Biochemist: Which surface of the target, single-stranded DNA-binding protein from Enterobacterales, are we considering for this nanobody to cover?

The target sequence is MTAHIAAHGRLVSDVQSKATTNGNSMALARMAVSLPCHAADDGQSTFWLAVTAFGKQADFLAKHGKGDLISVSGSMNISQWTGQDGQVNTGYQVLADSVISAKTVRSGGSRRQ

The starting nanobody is EVQLVESGGGLVQPGGSLRLSCAASGFTFSSYSMSWVRQAPGKGLEWVAVIFYPGNFTDYVDSVKGRFTISRDNAKKSLYLQMNSLRAEDTAVYYCARIGLILEFGSTDFIDVRGQGTLVTVSS

Predicted starting complex, target first:
Amino acid sequence: MTAHIAAHGRLVSDVQSKATTNGNSMALARMAVSLPCHAADDGQSTFWLAVTAFGKQADFLAKHGKGDLISVSGSMNISQWTGQDGQVNTGYQVLADSVISAKTVRSGGSRRQ
Amino acid sequence: EVQLVESGGGLVQPGGSLRLSCAASGFTFSSYSMSWVRQAPGKGLEWVAVIFYPGNFTDYVDSVKGRFTISRDNAKKSLYLQMNSLRAEDTAVYYCARIGLILEFGSTDFIDVRGQGTLVTVSS
Repeated sequence: MTAHIAAHGRLVSDVQSKATTNGNSMALARMAVSLPCHAADDGQSTFWLAVTAFGKQADFLAKHGKGDLISVSGSMNISQWTGQDGQVNTGYQVLADSVISAKTVRSGGSRRQ
Repeated sequence: EVQLVESGGGLVQPGGSLRLSCAASGFTFSSYSMSWVRQAPGKGLEWVAVIFYPGNFTDYVDSVKGRFTISRDNAKKSLYLQMNSLRAEDTAVYYCARIGLILEFGSTDFIDVRGQGTLVTVSS
């Protein structure tokens, strides 16, 4: 039992990625998702979302940088930890099953080399 | 409630091997990324290895790659660190750590629980 999320937003940092000795890739990113918020001055508020991806999704995510617009979908987690100053922090994370952007190539057409 | 108990430390000669164990209780072990971190005398915490929740993806600090292996047994709620080819600079208190949220590789800032530690001394 878990929440699934589909979100569209901008990367707020460069993507960190690594390949392990097993040959699998992992990528970490943060995105800002603008959500309707009728109480806010401009009618919107920012939802901060950590993105974790593995394999092909990690390789694709790693081609992006700060400011790029992406869509993600996957399983969502809430994480809590105690910071160095003793404060409890809360973070929201998606384990991406899909990462889509302007770099996604549409299938069904031939392209000349 | 949440408890992490390390064992397996000791005195070993350079080139030797040790296997550290960490018994976890009080949480759903299989749903967390886990890490080994260490603290040498007079130094800060250094991240050593991590094993990520989905897929058991592993990563290591460069100084231990090829020598150390992190593993887990979710059925036994246990985390392990196999340490081979030990060097004097590996001397430290080793801690088992539960990771909250990972925003960057190699960071110790995201530890939400750690154990009391087990001492590893590598000395002639």

Structural biologist: A surface made mostly of beta strands. All structures and outcomes here are computed, with no experimental confirmation. Numbering runs sequentially along each chain, and residues are the nanobody's unless I assign them to the target.

Biochemist: Does F105M+D109L, in CDR3, improve predicted recognition of the target?

Structural biologist: No, predicted recognition worsens. Neither this design nor the start can be placed reliably on the target, so contacts cannot explain why. The start remains the parent sequence, on which the next design is built.

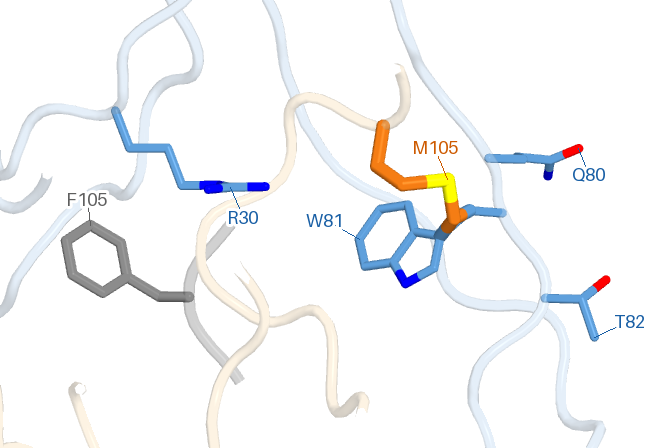
F105M near target R30, W81 and T82, with the old binder laid onto the new pose, the old side chain gray, the new orange and target residues blue. The close-ups each come from a single predicted structure, whose polar contacts are dashed; the discussion ignores those that don't recur across predictions.

Biochemist: I'm curious whether G100V+L101F leaves the target bound more firmly in the model.

Structural biologist: Yes, more firmly as modelled, and this becomes the parent sequence. CDR3 now has a defined placement. V100 makes a backbone hydrogen bond to target S79, while F101 lies against target A50, S79, W81, G91 and Q93. A flat ring plausibly suits this patch of small residues beside a tryptophan, though either replacement could be responsible.

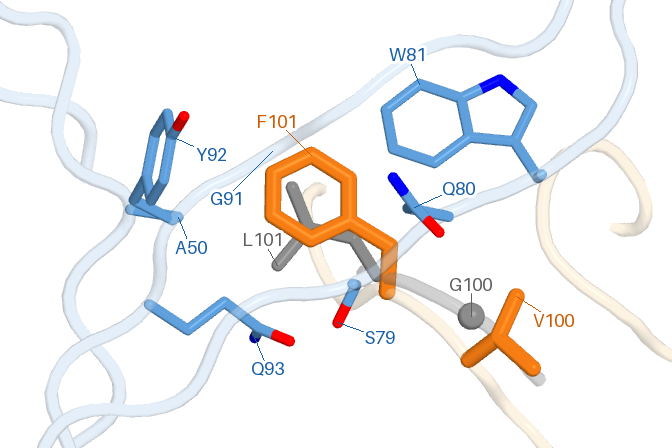
G100V+L101F with target A50, S79, W81, G91 and Q93.

Biochemist: Is G55R+F110G likely to strengthen binding?

Structural biologist: Yes, stronger binding is predicted, and both replacements carry forward. In CDR2, R55 reaches target F54, where glycine had no lasting contact. In CDR3, removing the F110 ring leaves only a graze with target W81, which gains a hydrogen bond from D109. L103 loses its backbone hydrogen bond to target Q16. The new contacts may outweigh the losses.

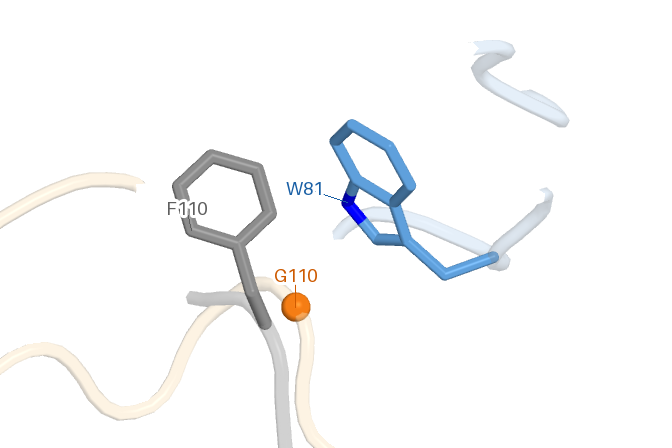
F110G beside target W81.

Biochemist: Does T58R+E104D confer better recognition?

Structural biologist: No, computed recognition is about the same, so the parent sequence stays. Neither residue at CDR2 position 58 engages the target steadily. At CDR3 position 104, either acid only brushes target Q16 and L28, which may be why shortening it matters little.

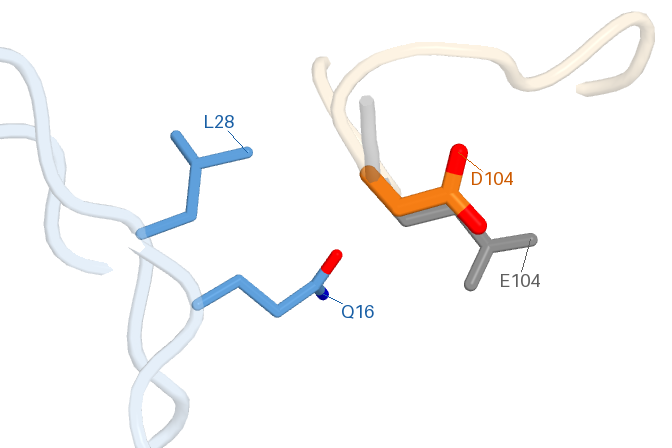
E104D with target Q16 and L28.

Biochemist: Would S33N+T108L+I111M hold the target more firmly than the parent sequence does?

Structural biologist: Yes, the prediction is a firmer hold, making this the new parent sequence. CDR1 position 33 has no stable contact before or after. In CDR3, L108 gives up threonine's hydrogen bond to target Q84, while M111 newly grazes target W81, T82 and Q84. V100 gains packing against target S79, and D112 against target W81. Hydrogen bonds from I102 to target Q93 and D109 to target W81 disappear. The loop may settle better overall, but no single replacement can take the credit.

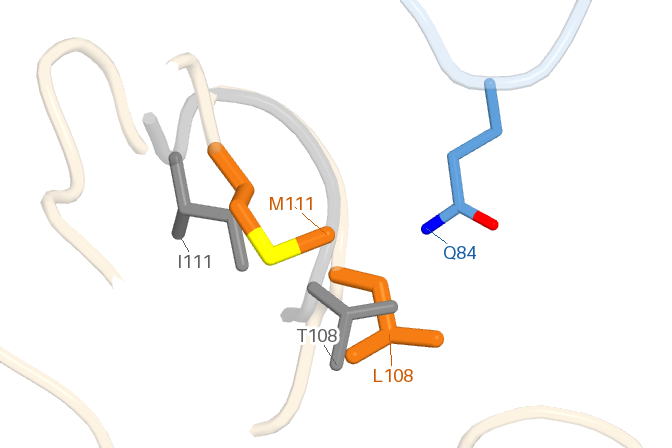
T108L+I111M near target Q84.

Biochemist: Should we expect F101L+M111I to strengthen binding?

Structural biologist: No, predicted binding is far weaker. L101 still meets target W81, G91 and Q93, but loses the ring's contacts with target A50, S79 and Y92. Position 111 stays peripheral, while I102 loses its packing against target L28, and D112 against target W81. Leucine probably fills the patch less well, although I111 could contribute.

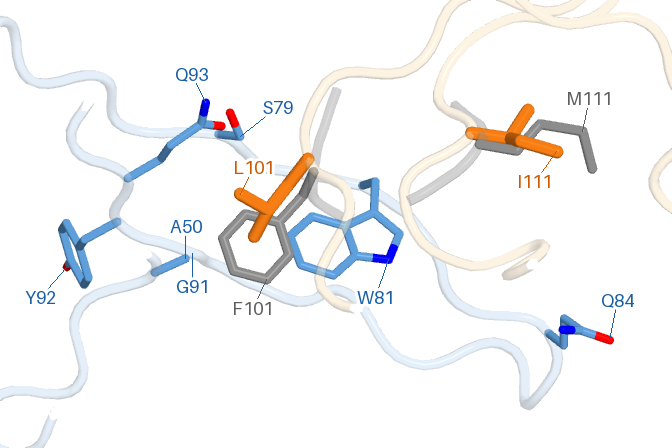
F101L+M111I with target A50, S79, W81, Q84 and Y92.

Biochemist: Does recognition improve with D59K+F101A?

Structural biologist: No, modelled recognition worsens greatly, and no dependable placement emerges. In the parent sequence, D59 in CDR2 forms a salt bridge with target K18. Lysine would put like charges together there, and alanine removes the F101 ring. Either could be costly.

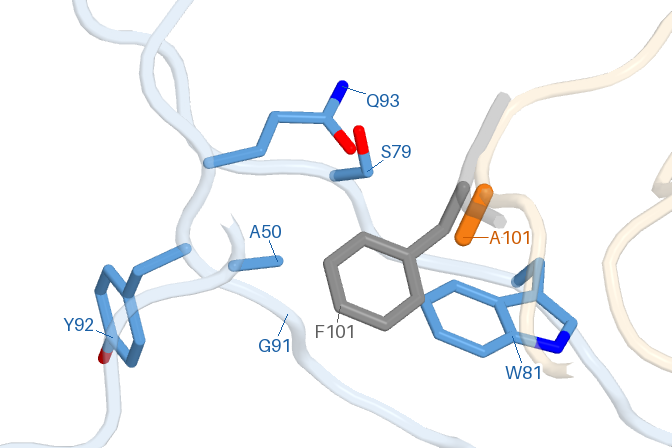
F101A laid onto the earlier design's pose, with target A50, W81, Y92 and Q93.

Biochemist: I'd value your view on whether F101L+F105L grips more firmly.

Structural biologist: No, much less firmly in the prediction. L101 sheds the same contacts as before. In CDR3, F105 lies across target Q16, S17, K18, M26 and L28; leucine keeps the backbone hydrogen bond to target Q16 but no longer packs against that residue or target S17. I102 also loses its packing with target L28. Being hydrophobic may not be enough without a ring's breadth.

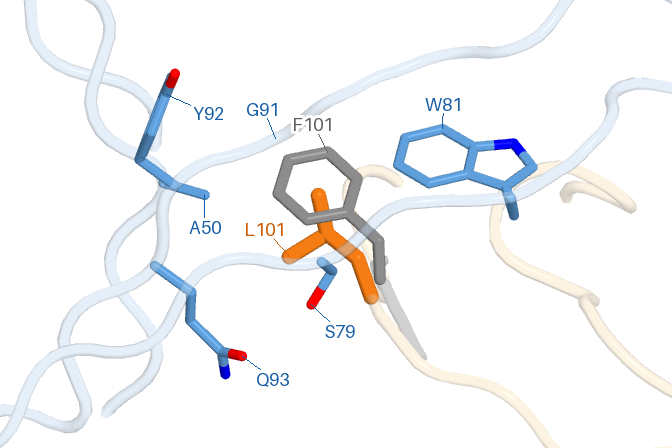
F101L with target A50, S79, W81 and Y92.

Biochemist: Is Y53K+I102L likely to tighten binding?

Structural biologist: No, it is predicted to weaken it greatly. CDR2 position 53 loses its light touch on target F54, while CDR3 position 102 still rests against target L28. R55 trades target F54 for a backbone hydrogen bond to target N24. P54 loses packing with target L95, and V100 with target S79. The cost may come from disturbing these neighbours.

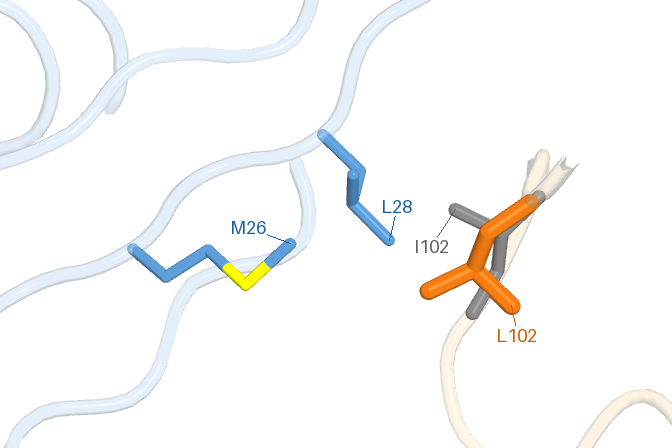
I102L with target M26 and L28.

Biochemist: Does P54K+L103Y+L108F recognize the target better?

Structural biologist: No, computed recognition is far poorer. K54 keeps proline's contact with target L95 but loses target F54, and F57 slips off target S25. In CDR3, Y103 retains leucine's packing against target R30, adds a hydrogen bond to it and reaches target A50. Position 108 remains unengaged. The CDR2 losses may outweigh those gains.

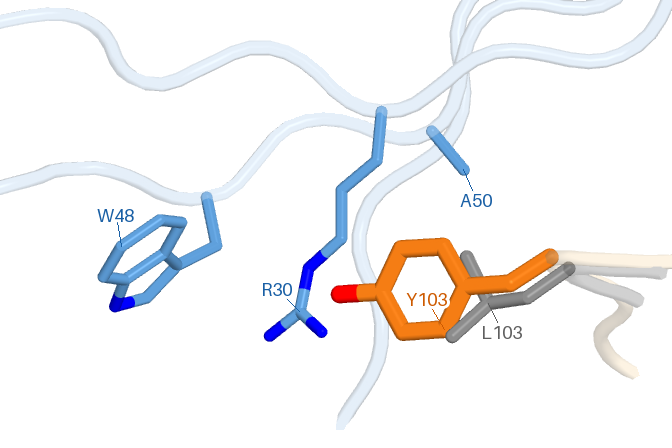
L103Y with target R30, W48 and A50.

Biochemist: I wonder whether D59Y+L108E leaves the target more firmly bound.

Structural biologist: No, the expected hold is much looser, and the placement becomes uncertain. Tyrosine cannot form the D59 salt bridge with target K18. That is a plausible cause, since L108 has no steady contact to lose, but a new charge at 108 could also unsettle CDR3.

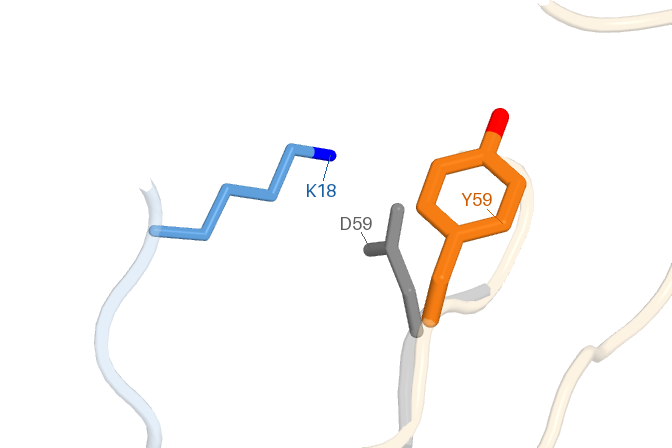
D59Y laid onto the earlier design's pose, beside target K18.

Biochemist: Is stronger binding likely with Y53S+P54S?

Structural biologist: No, much weaker binding is predicted. Y53 grazes target F54, and P54 sits against target F54 and L95, whereas neither serine holds a contact. F57 also loses target N24 and S25, though E104 gains a hydrogen bond to target Q16. Small polar residues probably suit this hydrophobic patch poorly, and losing proline may loosen CDR2.

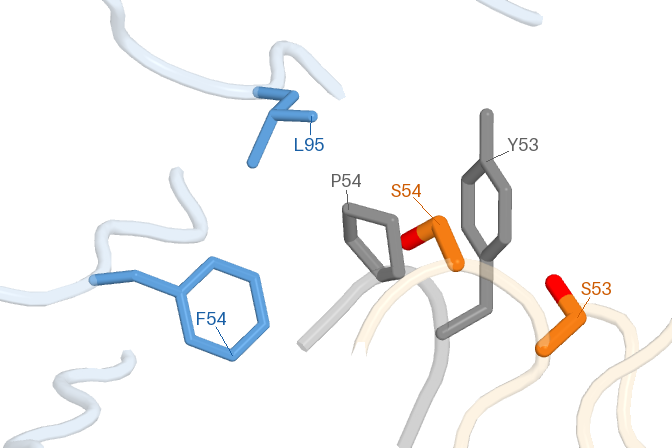
Y53S+P54S with target F54 and L95.

Biochemist: Does N33D+F101L+M111I confer improved recognition?

Structural biologist: No, predicted recognition falls sharply. F101L+M111I already fares badly, and with N33D added the nanobody has no trustworthy placement either. N33 has no steady partner on the target, so contacts don't explain that difference.

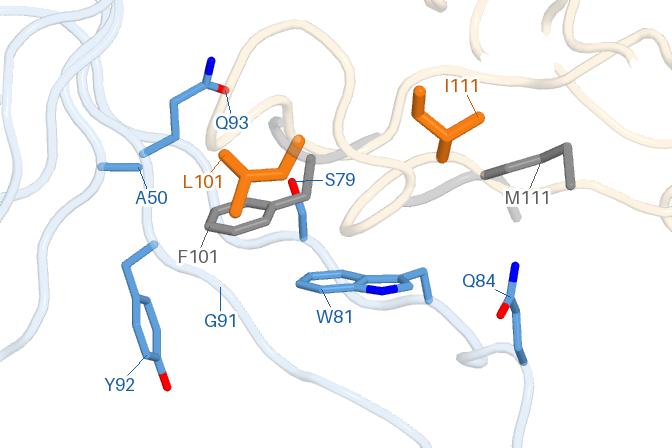
F101L+M111I with target S79, W81, Q84, Y92 and Q93.

Biochemist: Would P54A+E104A+L108I give a firmer hold?

Structural biologist: No, a far weaker one in the model. A54 loses target F54 and L95, and F57 again leaves target N24 and S25. Position 104 still skims target Q16 and L28, while I108 gains packing against target Q84. Each design replacing P54 costs F57 some contact, suggesting that proline shapes the loop, though it is never replaced alone.

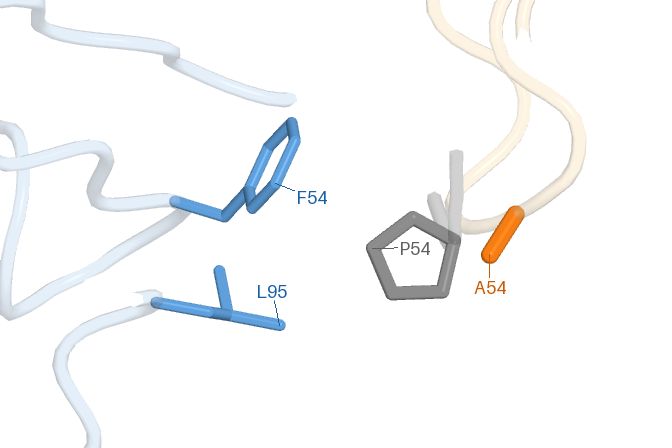
P54A with target F54 and L95.

Biochemist: Is N56L+F105Q likely to strengthen binding?

Structural biologist: No, computed binding drops steeply, leaving no reliable pose. N56 in CDR2 has no persistent contact, whereas F105 covers a patch including target M26 and L28. Polar glutamine probably substitutes poorly there, although L56 might also alter its loop.

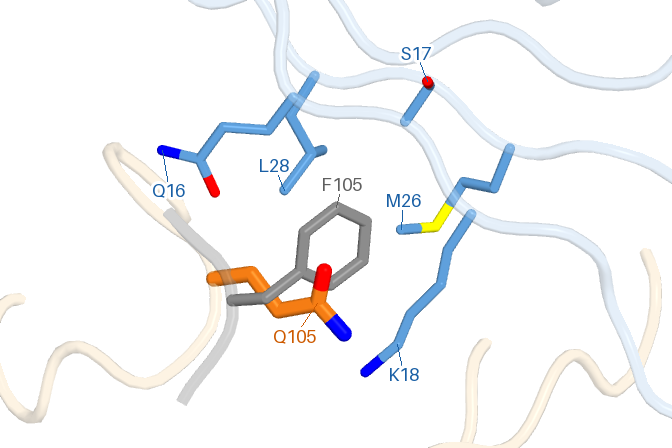
F105Q laid out with target Q16, S17, K18, M26 and L28.

Biochemist: Does N56S+V100L improve recognition?

Structural biologist: No, predicted recognition is much worse, and the pose is unresolved. V100 nestles against target S79 and W81, with a backbone hydrogen bond to the former, and the longer leucine may not fit. However, both designs replacing N56 lose their placement, so that asparagine may have a structural role.

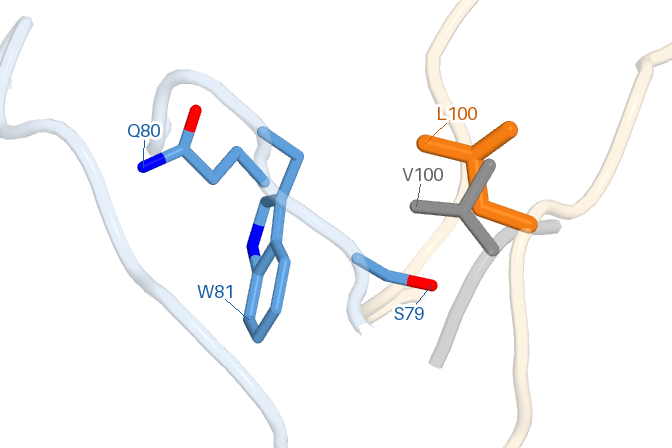
V100L with target S79, Q80 and W81.

Biochemist: Which design comes out best overall?

Structural biologist: The one carrying S33N+G55R+G100V+L101F+T108L+F110G+I111M. It is predicted to bind far better than the start, with a confidently modelled interface.

Its sequence is EVQLVESGGGLVQPGGSLRLSCAASGFTFSSYNMSWVRQAPGKGLEWVAVIFYPRNFTDYVDSVKGRFTISRDNAKKSLYLQMNSLRAEDTAVYYCARIVFILEFGSLDGMDVRGQGTLVTVSS

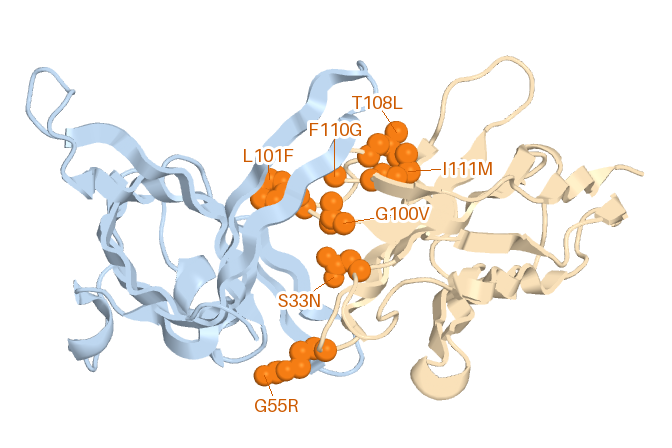
The whole final complex, with the target pale blue, the binder pale orange and side chains that differ from the start as orange spheres.

Biochemist: What does this target want from a binder?

Structural biologist: The predictions favor aromatic and hydrophobic side chains spread over its strands. In CDR3, that means F101 on the patch around target W81 and Y92, F105 across target K18, M26 and L28, and compact V100 at target S79. Aliphatic I102 and L103 cover target L28 and R30, and backbone hydrogen bonds tie the loop to target Q16 and S79.

In CDR2, they favor F52, P54, R55 and F57 gathered around target F54, with F57 also spanning the stretch around target T20 and N24, and an acid at 59 facing target K18.

They argue against shrinking the rings at 101 and 105, replacing P54, removing the charge at 59 or enlarging V100. Because these replacements come in combinations, each preference remains an inference.